# Shaping a minibinder against a bacterial acyl dehydratase

An aspartate on a short helix near the N-terminus marks this site on a bacterial acyl dehydratase. Beside it lie an exposed strand and a second helix carrying leucine and arginine. The structures described here are computed, and every effect on binding is a prediction drawn from them, not a measurement.

Target: MLTFADFQPGQSFALGRRSLSAAEIKAFAADYDPQPFHTDETAAAASAFEGLCASGWQTAGVFMRLFVDGLLHRTASMGSPGVDALRWLAPVRPDQDLEGRATVEAVKPSRSRPDRGFVTFRCELLDAATGTVVFTMTAPLMIGTGG

Starting binder: SRKRDFSFGEEAVIDFAAVDLMAFVRRLIDSGRYTLDEVRREAARRFGEEISAESIDRLLERYRREGILRKLRQ

Predicted starting complex, target first:
């Protein structure tokens, strides 16, 4: 299990890859963000997005699954108080191959709770073929010290 | 070269295999049942087809500097 001491600023974690099918995009949108450009290919083609694209909230979920599977399951993660600077930078298309990356921006011991520290991650999803960043956020995570 | 080389410090790019190595090594260290040589040997046995011996040594040296190796069996 990785603990707070395992993290240093500038480390970059390659979290793996994921794509979304059109069916997955429509299913998520039907439940959580049913705007026409996320649910209906004809309406999406006529929209400013010029084609079906994933809800931004689904995109954030994709990153979180990669983050959990690629790193956080192996850490003493204690959750997060929130995220900062969340941005959806480009449309995410059906079958687009997305790569996740988390870079350690800062580490800070907790003065009031010595059983944990804060590791702040700069989080990105990018198009694996072009390198275009489609999603970013800054995520402070509480990670245990193991002791 | 077929084996990958990792630094585990600042600016390192750490992928899934390197995270698995870190977690595996930490589990052995934290158990208190292994010497340093045994940890090195077990890591090389499990990961040596993917990750260089030099990378394993760099990880252990980083853990020494961070005080993590204190839990090893003497």
């Amino acid at each position: 299990m990785l603990t707070f001491a395992d993290f240093q600023p500038g480390q970059s974690f390659a979290l793996g890859r994921r794509s979304l099918s059109a069916a997955e995009i429509k299913a998520f949108a039907a439940d959580y963000d049913p705007q026409p450009f996320h649910t209906d290919e004809t309406a999406a083609a006529a929209s400013a997005f010029e084609g079906l694209c994933a809800s931004g909230w689904q995109t954030a979920g994709v990153f979180m699954r990669l983050f959990v599977d690629g790193l956080l399951h192996r850490t003493a993660s204690m959750g997060s108080p929130g995220v900062d600077a969340l941005r959806w930078l480009a449309p995410v298309r059906p079958d687009q191959d997305l790569e996740g990356r988390a870079t350690v921006e800062a580490v800070k011991p907790s003065r009031s709770r010595p059983d944990r520290g804060f590791v702040t991650f700069r989080c990105e999803l990018l198009d694996a073929a072009t390198g275009t960043v489609v999603f970013t956020m800054t995520a402070p995570l509480m990670i245990g010290t193991g002791g | 070269s077929r084996k990958r080389d990792f630094s585990f410090g600042e600016e390192a790019v750490i992928d899934f295999a390197a995270v698995d190595l870190m977690a595996f090594v930490r589990r052995l260290i934290d158990s208190g049942r292994y010497t340093l040589d045994e940890v090195r040997r077990e890591a090389a046995r499990r990961f040596g087809e993917e990750i260089s011996a030099e990378s394993i040594d760099r990880l252990l040296e980083r853990y020494r500097r961070e005080g993590i190796l204190r839990k090893l069996r003497q």

The 74-residue binder lays a loop along the target strand, making backbone hydrogen bonds to target Gly10, Ser12 and Ala14. Its first helix covers target Phe13, Leu71 and Arg74, and its first and third helices both reach target Asp6. Each round alters the template, the best design so far. Residues belong to the binder unless marked as the target's.

## The strand-pairing loop and the start of helix 1

Round 1 puts leucine in place of Glu10 and aspartate in place of Phe16, and the design ranks worse. In the template, the Glu10 backbone hydrogen-bonds to target Gln8, while Phe16 of helix 1 rests on target Gly70. The variant cannot be placed reliably. A carboxylate may suit that packing surface poorly, but the effects of the two changes cannot be separated.

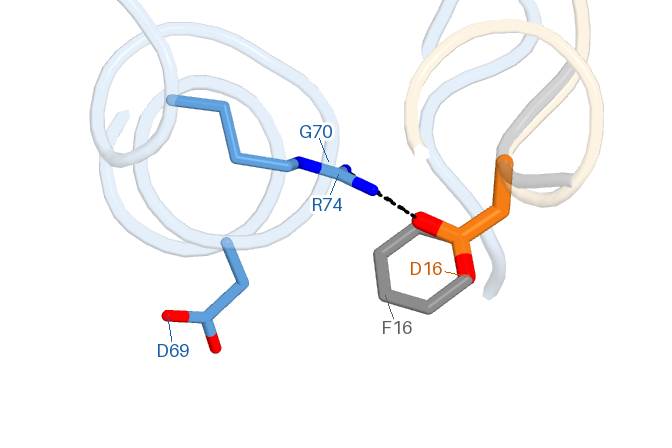
Aspartate (orange) in place of Phe16 (gray), with target Asp69, Gly70 and Arg74 in blue. Each close-up shows one of several predicted models, with close polar atoms joined by dashes; the text follows the consensus of the predictions, so the two can differ.

Threonine in place of Gly9 makes a poorer predicted binder in round 2. The glycine only grazes target Gln8 and Gln11, and the variant's position is uncertain. The loop may need a backbone shape that a branched residue resists. The starting design remains the template.

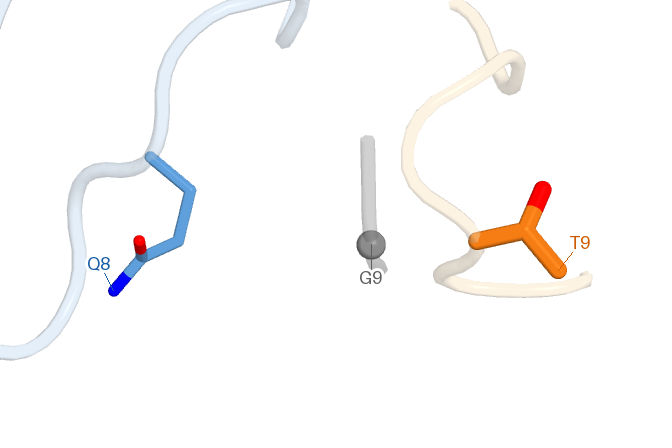
Threonine in place of Gly9, near target Gln8.

## Helix 3 at the target's N-terminal segment

With phenylalanine in place of Arg62, round 3 ranks better and becomes the template. Arginine hydrogen-bonds to the backbone of target Ala5 and Asp6 and lies against target Asp6 and Gln8. Phenylalanine gives up the bonds but keeps the packing. A flat ring plausibly covers this surface without the cost of stripping water from a charge.

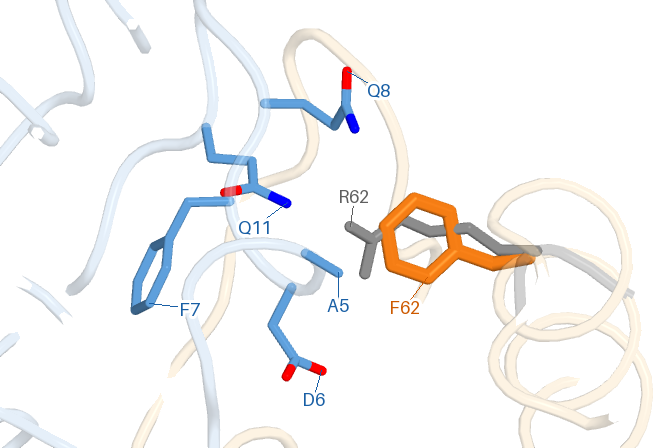
Phenylalanine in place of Arg62, beside target Ala5, Asp6 and Gln8.

## Helix 1 over target Gly70

Round 4 tries alanine in place of Phe16, which is more likely to bind, by the model, and is kept. Where the ring presses on target Gly70, the methyl group just brushes target Ala14 and Gly70. The Glu10 backbone also regains its bond to target Gln8. Since less contact does better, the ring may be an awkward fit.

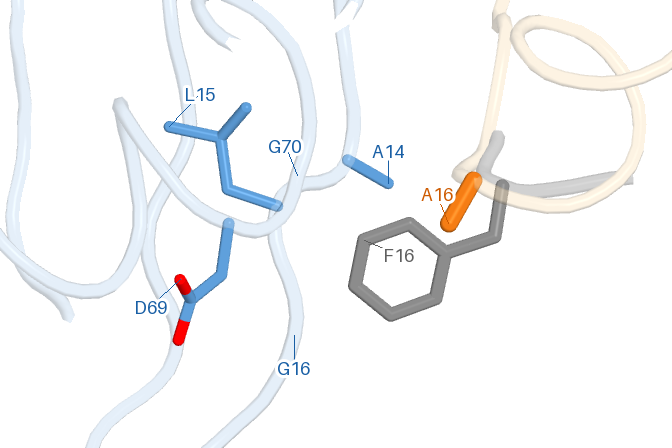
Alanine in place of Phe16, near target Ala14 and Gly70.

Round 5 combines asparagine in place of Glu11 with leucine in place of Ala16. This is a better predicted binder, and both changes carry forward. Leucine settles against target Gly70 and Arg74. The loop loosens, as position 11 loses its backbone bond to target Gly10 and Glu10 its bond to target Gln8. Leucine may fill the space more comfortably than a rigid ring, though the gain could come from either change.

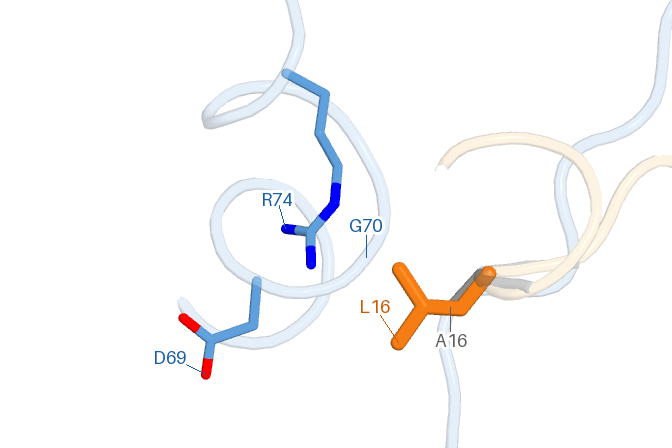
Leucine in place of Ala16, with target Gly70 and Arg74.

## Target Asp6 and the neighboring strand

Alanine in place of Phe62 ranks far worse in round 6. The methyl group cannot maintain the ring's contact with target Asp6 and Gln8, and Glu66 loses its hydrogen bond to target Gln8. The benefit in round 3 therefore seems to require covering this surface, beyond simply removing a charge.

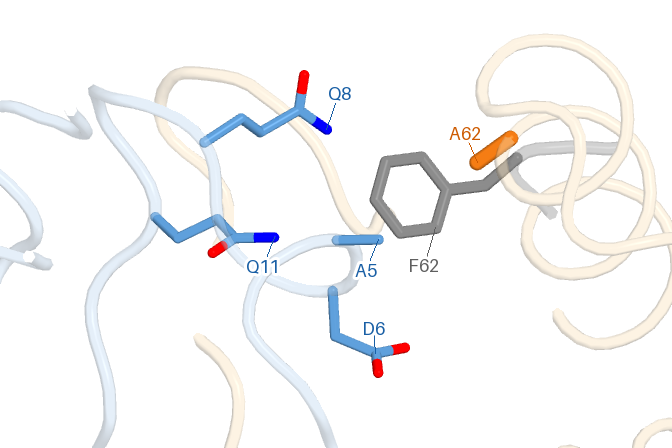
Alanine in place of Phe62, opposite target Asp6 and Gln8.

Round 7 sets glycine in place of Arg26 and arginine in place of Ile68, giving a far poorer predicted binder. On helix 1, glycine forfeits a hydrogen bond to target Thr3 and a salt bridge to target Asp6. Loop position 68 trades packing on target Ala5 for its own salt bridge to that aspartate. Tyr63 lets go of target Asp6, and Glu66 loses its bond to target Gln8.

New contacts, from Ala23 to target Met1 and from Glu66 to target Ala5, do not compensate. The arrangement around the aspartate probably matters more than charge pairing alone, and glycine may also weaken the helix, but neither change is tested separately.

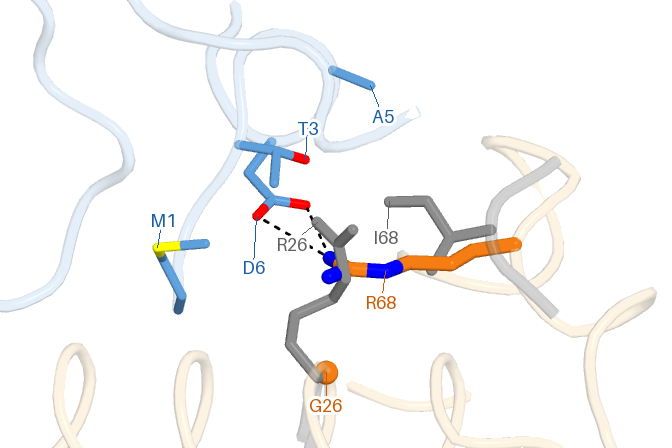
Glycine in place of Arg26 and arginine in place of Ile68, with target Met1, Thr3, Ala5 and Asp6.

In round 8, phenylalanine in place of Ile14 leaves the design less likely to bind, by the model. Either loop residue packs against target Gln11 and Phe13 and pairs with the backbone of target Ser12 and Ala14. However, the Phe8 backbone loses its bond to target Gln11, suggesting that the larger side chain disturbs the loop.

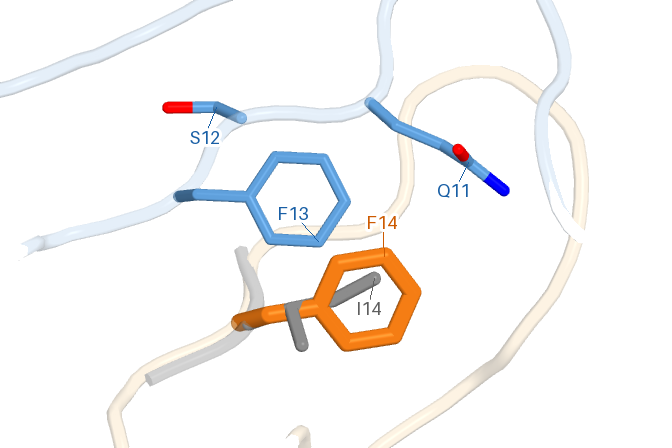
Phenylalanine in place of Ile14, alongside target Gln11, Ser12 and Phe13.

Round 9 puts arginine in place of Phe62 and ranks far worse. The bonds to the backbone of target Ala5 and Asp6 return, but target Gln8 loses both its packing against position 62 and its bond to Glu66. As in round 3, covering this patch appears to be worth more than hydrogen bonding to it. The round 5 design is still the template.

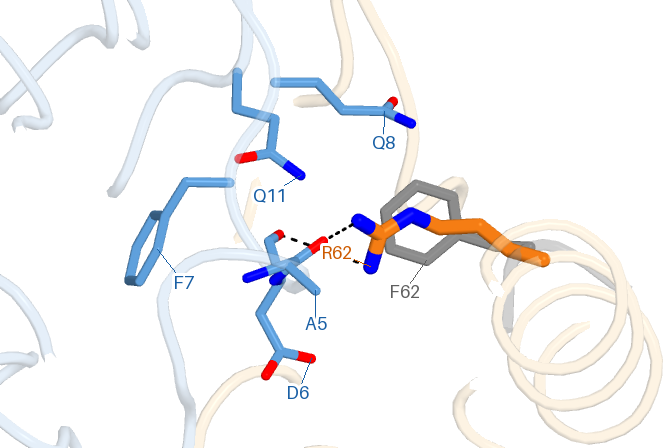
Arginine in place of Phe62, near target Ala5, Asp6 and Gln8.

## The patch around target Phe13 and Leu71

Round 10 brings aspartate in place of Asn11, isoleucine in place of Val19 and valine in place of Ile68. It ranks about the same, so the template stays. Like valine, Ile19 on helix 1 contacts target Phe13, Leu71 and Arg74. Asp11 gains a backbone bond to target Pro9, while the shorter Val68 scarcely reaches target Ala5. Leu16 shifts from target Arg74 to target Leu15, and Met22 leaves target Leu2. Gains and losses may cancel.

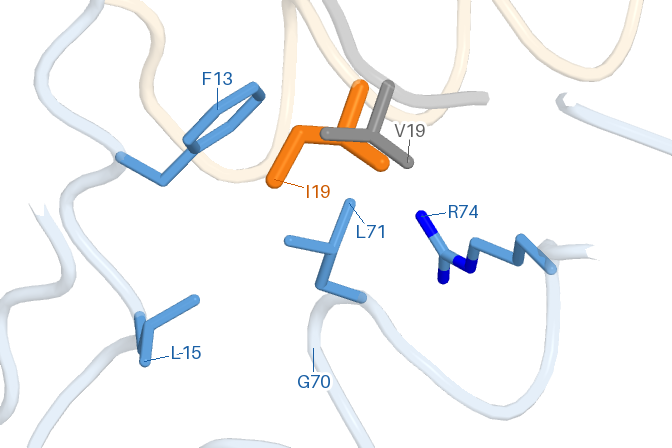
Isoleucine in place of Val19, with target Phe13, Leu71 and Arg74.

Round 11 again uses isoleucine in place of Val19, now with lysine in place of both Glu66 and Arg70. The design ranks better and becomes the template. Ile19 sits on target Phe13 and Leu71, no longer on target Arg74. Leu16 shifts to target Leu15 as before, and Arg26 adds packing against target Leu2. Lys66 on helix 3 drops the bond to target Gln8, and loop position 70 has no lasting contact with either side chain. Isoleucine's extra carbon may fill the nonpolar patch better, but the credit belongs to the set.

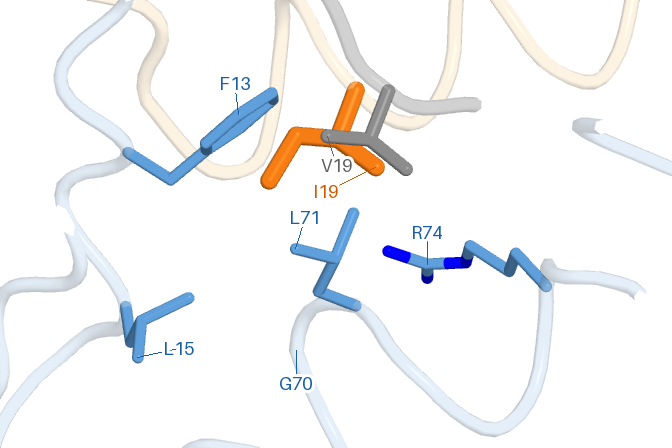
Isoleucine in place of Val19, among target Phe13, Leu15 and Leu71.

Phenylalanine in place of Leu16 yields a poorer predicted binder in round 12. The ring keeps leucine's contacts with target Leu15 and Gly70 and adds target Gly16. Further along the helix, though, Ala23 parts from target Arg74 and Arg26 from target Leu2. The ring may nudge helix 1 out of position, which would also fit round 4.

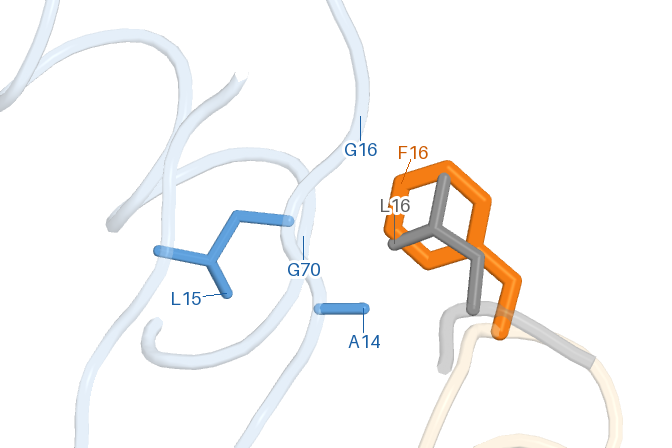
Phenylalanine in place of Leu16, beside target Leu15, Gly16 and Gly70.

With histidine in place of Ile19, round 13 is far less likely to bind, by the model. Isoleucine nestles against target Phe13 and Leu71, whereas the variant gives no dependable complex. A polar ring is probably a poor match for these hydrocarbon side chains.

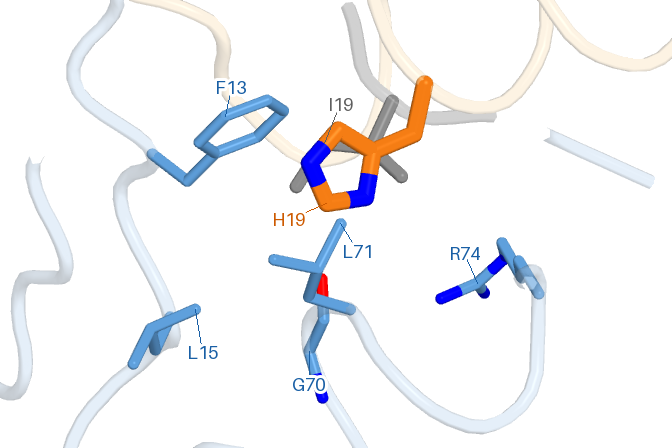
Histidine in place of Ile19, with target Phe13 and Leu71.

## The loop beside target Pro9

Round 14 tests leucine in place of Glu10 on its own, and it ranks worse. Both residues merely skim target Gln8, Pro9 and Gly10, so the contacts do not explain the difference. The result does caution against blaming Asp16 alone for round 1.

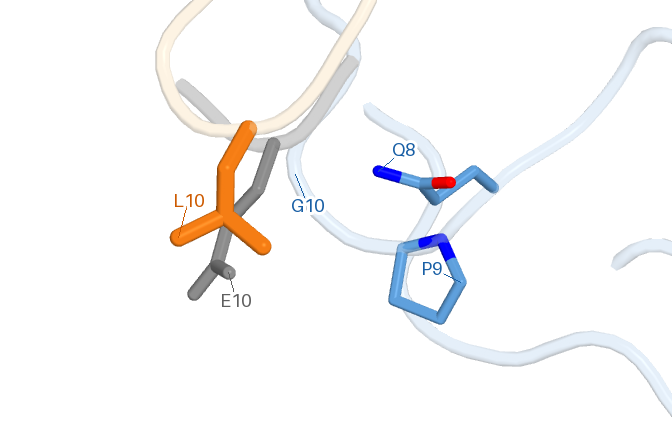
Leucine in place of Glu10, near target Gln8, Pro9 and Gly10.

## Helix 1 along target Arg74

Glutamate in place of Ile19 and threonine in place of Asp20 make round 15 a far poorer predicted binder. In the template, Ile19 covers target Phe13 and Leu71, and Asp20 forms a salt bridge with target Arg74. No trustworthy placement emerges for the variant. Bringing a charge onto the nonpolar patch, removing the arginine's partner, or both could be responsible.

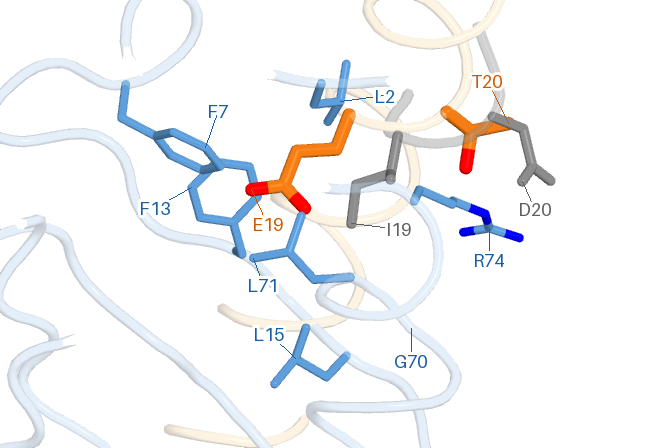
Glutamate in place of Ile19 and threonine in place of Asp20, laid onto the template's pose near target Phe13, Leu71 and Arg74.

Round 16 puts leucine in place of Ala23, and the ranking is essentially unchanged. Leucine keeps alanine's contact with target Arg74 and reaches target Met1, while Lys66 gains a bond to the backbone of target Phe7. These additions apparently count for little, and the change is not kept.

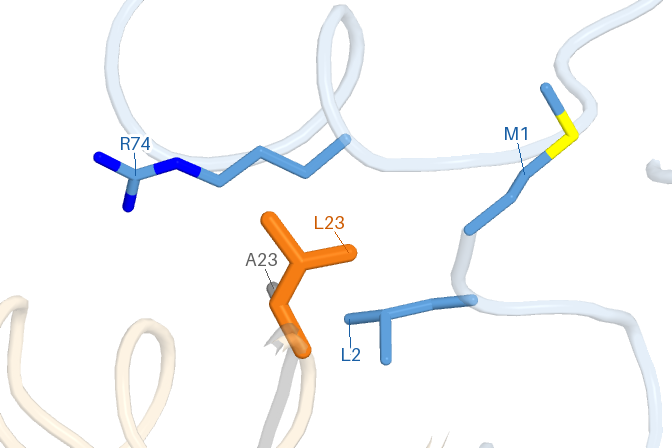
Leucine in place of Ala23, with target Met1, Leu2 and Arg74.

## The interface as a whole

The round 11 design is the best overall. It ranks far better than the start, and its interface is predicted with confidence. It differs from the start by Asn11, Leu16, Ile19, Phe62, Lys66 and Lys70.

Final binder: SRKRDFSFGENAVIDLAAIDLMAFVRRLIDSGRYTLDEVRREAARRFGEEISAESIDRLLEFYRRKGILKKLRQ

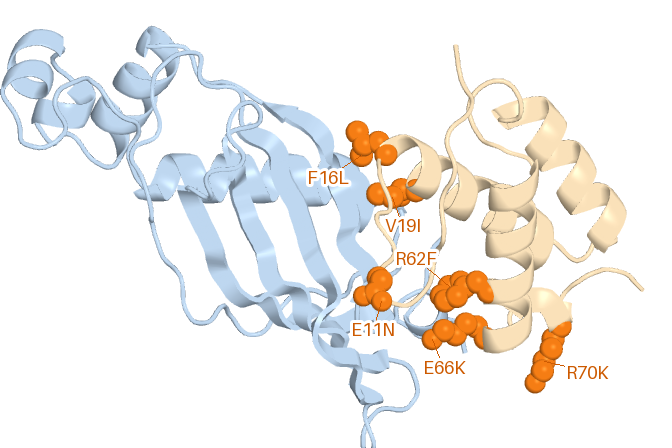
The final complex, with the target pale blue, the binder pale orange and side chains that differ from the start as orange spheres.

Along the target strand, the predictions favor a loop that pairs through its backbone at positions 11, 12 and 14. They prefer glycine to threonine at 9, glutamate to leucine at 10, and isoleucine to phenylalanine at 14.

On helix 1, they favor aliphatic side chains: leucine or alanine at 16 near target Gly70, and isoleucine or valine at 19 against target Phe13 and Leu71. Phenylalanine at 16 and polar residues at 19 are best avoided, while position 23 accepts alanine or leucine. The best designs keep Asp20 paired with target Arg74 and Arg26 with target Asp6, although neither is tested alone.

On helix 3, the predictions favor phenylalanine at 62, lying across target Asp6 and Gln8 with Tyr63 bonded to the aspartate beside it. Avoid alanine there, which falls short of the surface, and arginine, whose hydrogen bonds do not appear to make up for the ring.